# Mutating a minibinder against an actinomycete tetratricopeptide repeat protein

This site asked a binder to cover greasy helical surface while also satisfying the charged and polar groups set within it. The target was a tetratricopeptide repeat group 5 domain-containing protein from Actinomycetes, possibly a single domain of it. All structures and binding effects described here were computed, and none was measured.

Target sequence: MTTVDEAVERGWANADPDDPEPTVEHFRALLAEHPDDVVALFEYAGSLDYAGHEAEAAPAYERAFAAGLDGDRLRQGLIQYGSTLRNLGRHDEAIAALERADREFPGHDSVRAFLALALTSAGRAPEAVALLLALAVDRVPSPDLQRYQRALRGYAAELTTTPNTD

Starting 76-residue binder: MDYRRVFAAYRRLMERRGPDDPEAALYQALLSLGDAEDASEETKRSILEILEEIARDGGGAASRAFLRELEEAREE

Folding the sequences together gives this model.
């Protein structure tokens, strides 16, 4: 575990959702000590998001991506960035970030869930419902869902091919 | 694992966010699948896996609170 990793763990262990500004300052200071560290960039962006500073968080995530964020942190960063963009009303950008997460990290329940939220916020509810139907059929081993999975997948496909977004 | 205890703890956290929070609504829908009277152990496990991944990747205040509750329940 690196010195940055230890500071990240400490920062979140002390976080208080009712008083988030000390957490933002912790990660601002960490980034100041390690200005090119991609993990420090990512966690600073996450602390801004945690504190509800979405307008500031969005460009901070973008800097983490440009600095080479990869692996699980990139997946998490794209999800958090997408959620931040959704809260800012930047819906097409939110969907694009989550679609990138789906392409680069296929098969994650989290990606589908947050993409469905972004689609809903963008007024594209049929696509969100199709995603959530597929998630339920794929992941929930209910005998009733399994019994009807062909029909449910068919309904999901119809939702994404029915013209209703003109 | 005591899925009912964990689901009840997470439900309480989501109820504190209020009824109009879209993220809380998503989590409550998933919890309802796990809390169904006829839900198998396999279904409960799958719902918990989905909720944990959503919380781990989402990074928000409620998500982090849930992960702390889940970790504490697993240490029993």

At the start, the binder's third helix supplied most of the contacts, with Glu49, Glu53 and Asp57 meeting polar groups and Ile47, Ile50 and Ile54 providing packing. Its second and fourth helices added further contacts. Each variant was made from the best binder so far, called the parent sequence, and was compared with it.

## Proline 22 to alanine and glutamate 49 to methionine

Predicted binding was weaker with proline 22 changed to alanine and glutamate 49 to methionine, so the parent was kept. Binder Pro22 had only grazed target Leu117, whereas Glu49 had formed a salt bridge with target Arg139. Losing that charge pair was a plausible cause, but the variant could not be placed reliably and neither mutation was tested alone.

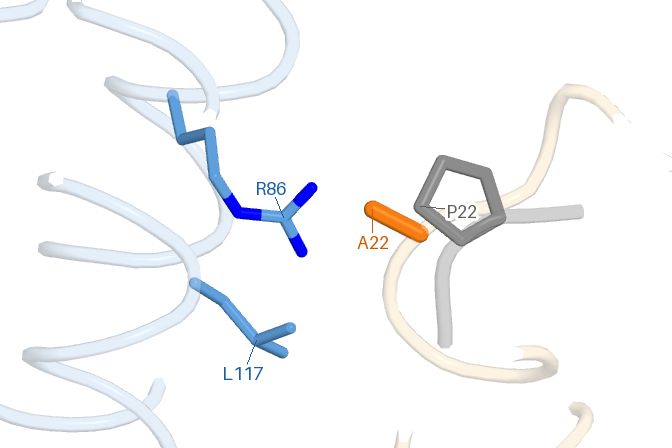
Proline 22 to alanine near target Arg86 and Leu117, with the old side chain in gray, the new one in orange and target residues in blue. Each close-up shows one of several predicted models, with close polar atoms joined by dashes; a bond that most other predictions lack is treated as absent in the text.

## Leucine 30 to phenylalanine

Mutating leucine 30 to phenylalanine was predicted to improve binding, and this variant became the parent sequence. In the binder's second helix, Leu30 had made no lasting contact, while Phe30 packed against target Leu135 and Val140. The larger ring probably reached hydrophobic surface that leucine could not, outweighing a lost hydrogen bond from binder Arg68 to the backbone of target Trp12.

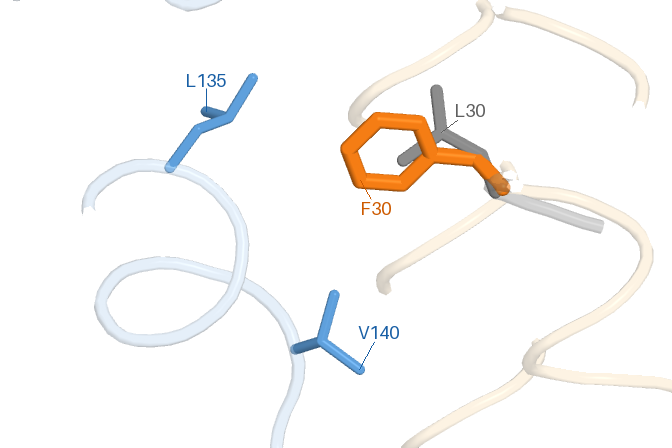
Leucine 30 to phenylalanine, with target Leu135 and Val140.

## Aspartate 57 to histidine and glycine 59 to tyrosine

The variant combining aspartate 57 to histidine with glycine 59 to tyrosine ranked far worse and was dropped. Binder Asp57 had formed a salt bridge with target Arg75 and hydrogen bonds with target Gln76, Ser110 and, through its own backbone, Gln80. Gly59 lay in the following loop, close to the target. No dependable pose emerged, and either the lost charge or the added bulk could have been responsible.

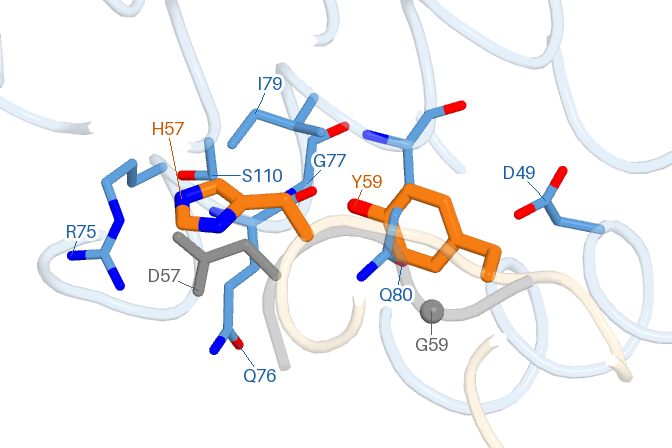
Aspartate 57 to histidine and glycine 59 to tyrosine, laid onto the parent's pose near target Asp49, Arg75, Gln76, Gln80 and Ser110.

## Arginine 56 to leucine and arginine 64 to glutamate

Changing arginine 56 to leucine and arginine 64 to glutamate was expected to reduce affinity greatly, and neither was retained. Binder Arg56 had only brushed target Gln76, but Arg64 had rested against target Trp12 and Tyr50. Aromatic faces generally suit arginine better than a carboxylate, which may explain the result, although the paired mutations gave no trustworthy complex to inspect.

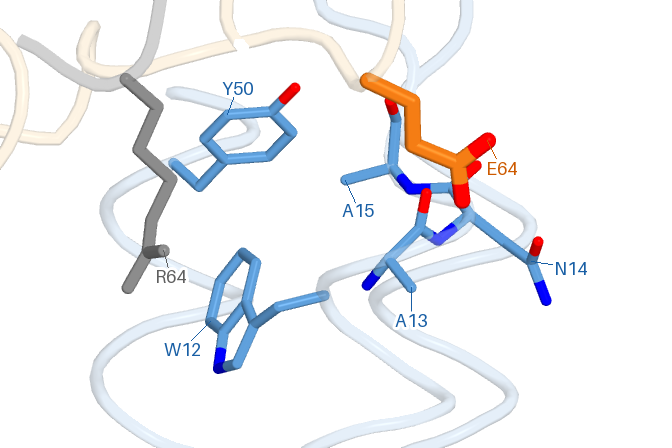
Arginine 64 to glutamate, laid onto the parent's pose near target Trp12, Ala13, Asn14, Ala15 and Tyr50.

## Proline 22 to isoleucine and isoleucine 50 to lysine

The modelled interaction got weaker on mutating proline 22 to isoleucine and isoleucine 50 to lysine, leaving the parent in place. Binder Ile22 gained packing against target Arg86 and Leu117. Binder Ile50 had lain against both Asp109 and Arg139 of the target; Lys50 formed a salt bridge with the aspartate but brought its positive charge near the arginine. A neutral side chain may fit better beside these opposite charges, though position 22 could also have contributed.

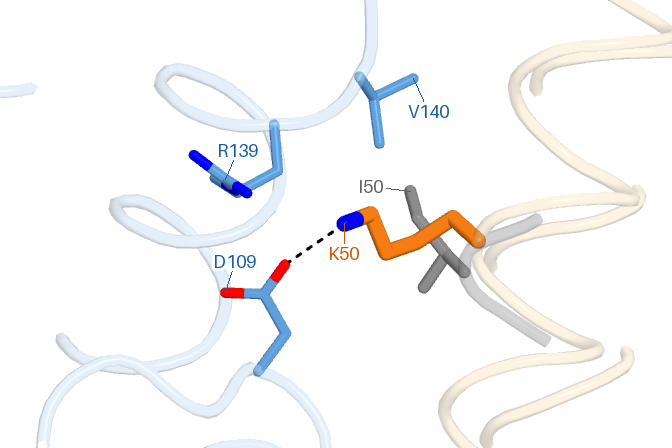
Isoleucine 50 to lysine, with target Asp109, Arg139 and Val140.

## Aspartate 57 to glutamate and glycine 60 to tyrosine

Together, aspartate 57 to glutamate and glycine 60 to tyrosine were predicted to impair binding severely and were discarded. The binder's placement was uncertain. Glutamate preserved the charge, but its extra length may have disturbed the bonds to target Arg75, Gln76 and Ser110. Equally, tyrosine may have crowded the loop where Gly60 had skimmed target Asp49 and Tyr50.

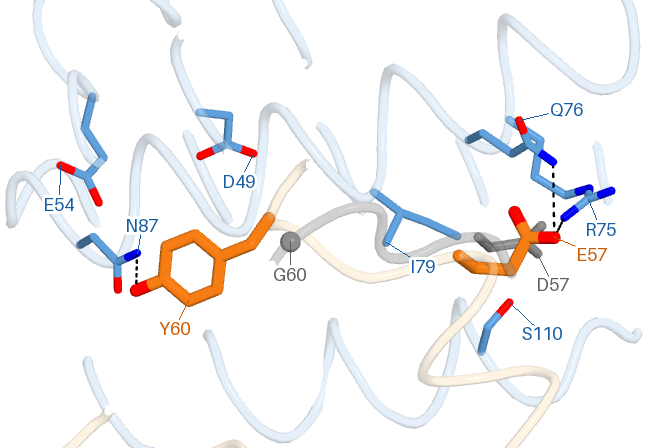
Aspartate 57 to glutamate and glycine 60 to tyrosine, with target residues including Asp49, Arg75, Gln76 and Ser110.

## Proline 19 to serine and serine 63 to aspartate

Predicted binding was stronger after mutating proline 19 to serine and serine 63 to aspartate, and both entered the parent sequence. Loop position 19 made no persistent contact before or after, and position 63, in the fourth helix, lost a marginal one with target Phe114. Elsewhere, binder Leu26 gained packing against target Leu132. The mutated residues' own contacts did not explain the improvement.

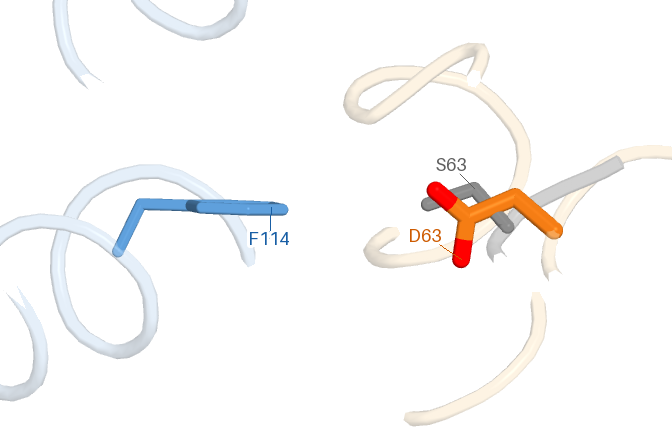
Serine 63 to aspartate, with target Phe114.

## Glycine 59 to isoleucine and alanine 61 to proline

Pairing glycine 59 to isoleucine with alanine 61 to proline gave a variant that ranked far worse and was set aside. Binder Ala61 had packed against target Tyr50, whereas Pro61 met target Trp12 and Gly46, leaving Tyr50 to binder Ala62. Binder Arg64 lost its aromatic partners, and the Asp57 backbone lost its hydrogen bond to target Gln80. This suggested a displaced loop and fourth helix, without showing which mutation was responsible.

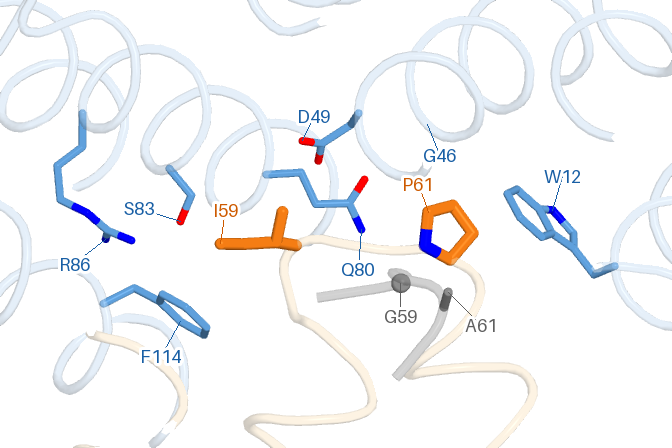
Glycine 59 to isoleucine and alanine 61 to proline, with the parent laid onto the new pose near target Trp12, Gly46, Asp49 and Gln80.

## Lysine 44 to methionine and alanine 61 to proline

With lysine 44 changed to methionine and alanine 61 to proline, predicted binding was essentially unchanged, so the parent stayed. Binder position 44 had no stable target contact in either form. Pro61 kept the contact with target Tyr50 and added target Pro17. Proline therefore seemed tolerable at the start of the fourth helix, as it often is in a helix's first turn.

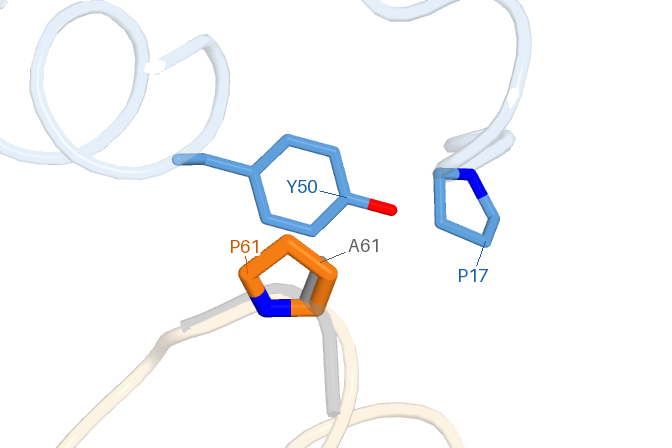
Alanine 61 to proline, with target Pro17 and Tyr50.

## Glycine 59 to isoleucine

On its own, glycine 59 to isoleucine made the modelled interaction much weaker and was not kept. Gly59 had lightly touched target Tyr50 and Gln80, while Ile59 found no steady partner. Distant packing also disappeared, as binder Glu23, Leu26 and Ile47 lost target Leu117, Leu132 and Val140, respectively. The loop probably needed glycine's small size or backbone freedom to seat the whole binder.

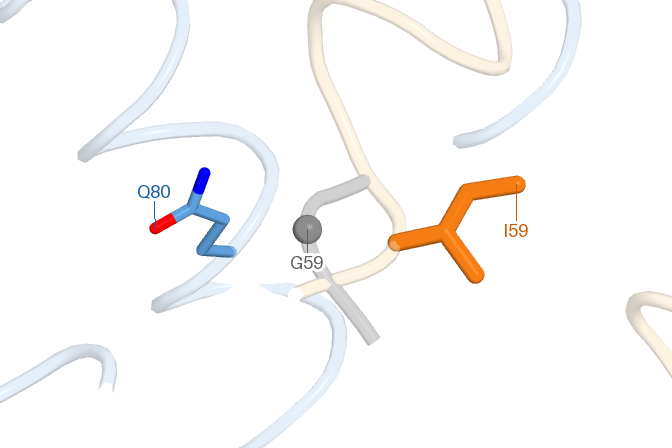
Glycine 59 to isoleucine, with target Gln80.

## Isoleucine 47 to valine and alanine 61 to proline

Mutating isoleucine 47 to valine and alanine 61 to proline was expected to enhance affinity, and both were carried forward. Binder Pro61 again lay against target Pro17 and Tyr50. The shorter Val47 only grazed target Val140, where isoleucine had packed, and binder Glu53 lost a hydrogen bond to target His108. Proline's added packing may have helped, but it had brought no gain alongside Met44, so neither mutation could take sole credit.

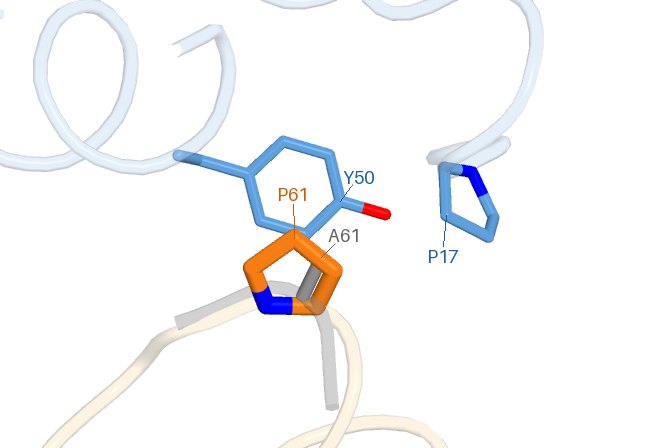
Alanine 61 to proline, beside target Pro17 and Tyr50.

## Arginine 17 to methionine and glycine 59 to isoleucine

Predicted binding became much weaker with arginine 17 mutated to methionine and glycine 59 to isoleucine, and the pair was rejected. Neither new side chain engaged the target steadily, nor had Arg17 in the first helix. Binder Asp57 lost its packing against target Gln76 and its backbone bond to target Gln80, while binder Arg64 left target Tyr50. Given its earlier effect alone, Ile59 was the likelier cause.

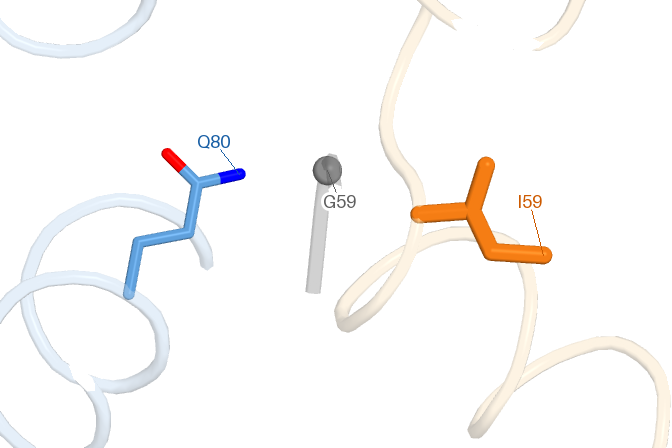
Glycine 59 to isoleucine, near target Gln80.

## Alanine 25 to arginine

The alanine 25 to arginine variant ranked far worse, and the parent was retained. Neither side chain held a target contact, yet the surrounding interface changed. Binder Glu23 traded target Leu117 for Phe114, and binder Leu26 and Ile54 lost target Leu132 and Ser110, respectively. New packing by binder Pro22 and Pro61 evidently did not compensate. A long, charged residue may have altered how the second helix sat within the binder.

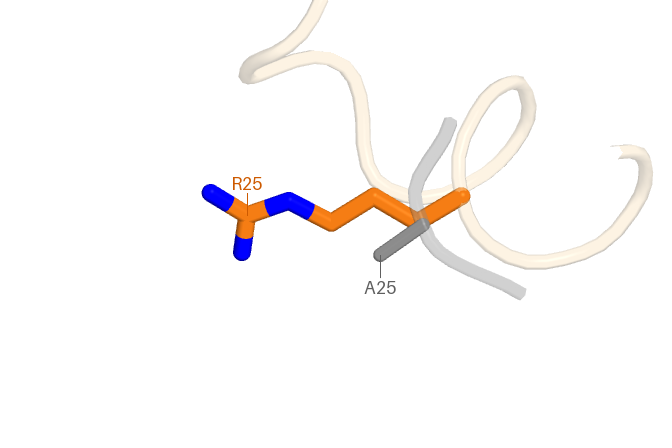
Alanine 25 to arginine, with no target residue near enough to be drawn.

## Glycine 59 to isoleucine in the parent carrying Val47 and Pro61

In the updated parent, glycine 59 to isoleucine was predicted to impair binding sharply, so glycine stayed. Ile59 made only glancing contact with target Gln80, and binder Arg64 lost its packing against target Tyr50. The lost contacts differed from those in the earlier parent, which suggested a problem with the fit of the loop itself.

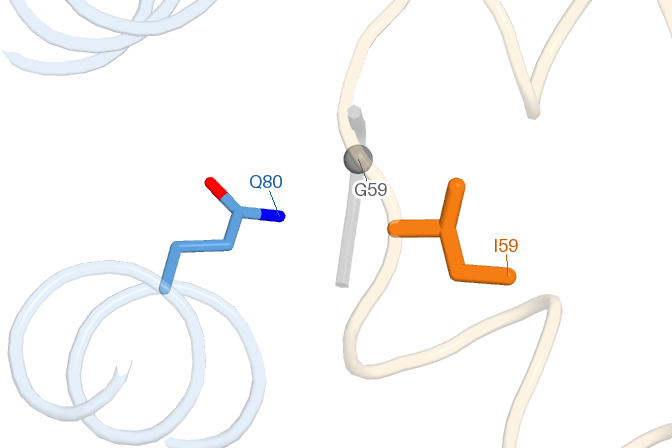
Glycine 59 to isoleucine, shown with target Gln80.

## Glutamine 28 to leucine and glycine 59 to isoleucine

Combining glutamine 28 to leucine with glycine 59 to isoleucine was expected to reduce affinity greatly, and neither was adopted. Binder position 28, in the second helix, had no consistent contact either way. This time Ile59 packed against target Trp12, Gly46, Asp49 and Gln80. These added contacts did not explain the loss, but were compatible with a loop strained by accommodating a branched side chain.

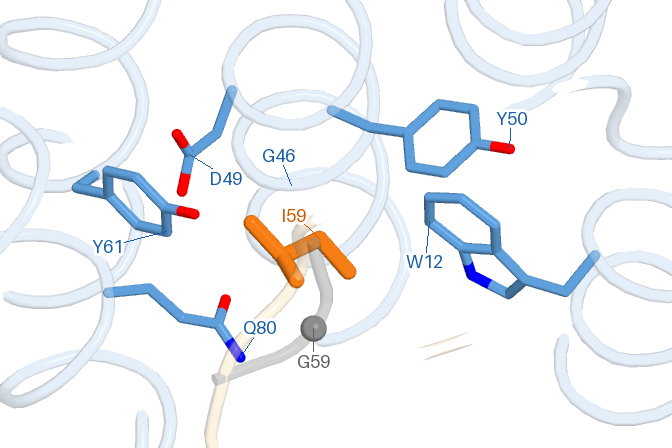
Glycine 59 to isoleucine, with target Trp12, Gly46, Asp49, Tyr50, Tyr61 and Gln80.

## The resulting design and the target's preferences

The best design ranked far better than the start, and its interface was predicted with confidence. It carried proline 19 to serine, leucine 30 to phenylalanine, isoleucine 47 to valine, alanine 61 to proline and serine 63 to aspartate.

Final sequence: MDYRRVFAAYRRLMERRGSDDPEAALYQAFLSLGDAEDASEETKRSVLEILEEIARDGGGPADRAFLRELEEAREE

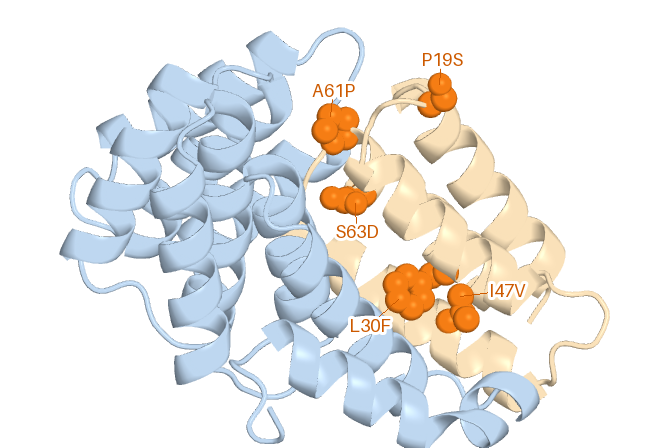
The final complex, with the target in pale blue, the binder in pale orange and side chains that differ from the start as orange spheres.

The predictions favored an acidic third helix: Asp57 for target Arg75, Gln76 and Ser110, Glu53 for the target backbone at Asp109 and Ser110, and Glu49 for target Arg139. Alongside these, nonpolar binder Ile50 lay against target Asp109 and Arg139, and Ile54 covered target Ala113 and Phe114. Glu53 and Ile54 were never varied, so their roles rested on contacts alone.

On the flanks, the predictions favored hydrophobic packing by binder Leu26 against target Ala113, Leu117 and Leu132, and by Phe30 against target Leu135, Ala136 and Val140. That aromatic ring was the only gain traced to a single mutation. In the fourth helix, compact Pro61 and cationic Arg64 covered target Pro17, Tyr50 and Trp12.

The clearest changes to avoid were isoleucine in place of binder Gly59 and arginine in place of Ala25. Paired mutations also argued, less directly, against replacing binder Glu49, Asp57 or Arg64, putting lysine at 50, or adding bulk at 60. Overall, the predictions favored keeping the polar contacts and the glycine loop intact while extending packing onto the target's hydrophobic surface.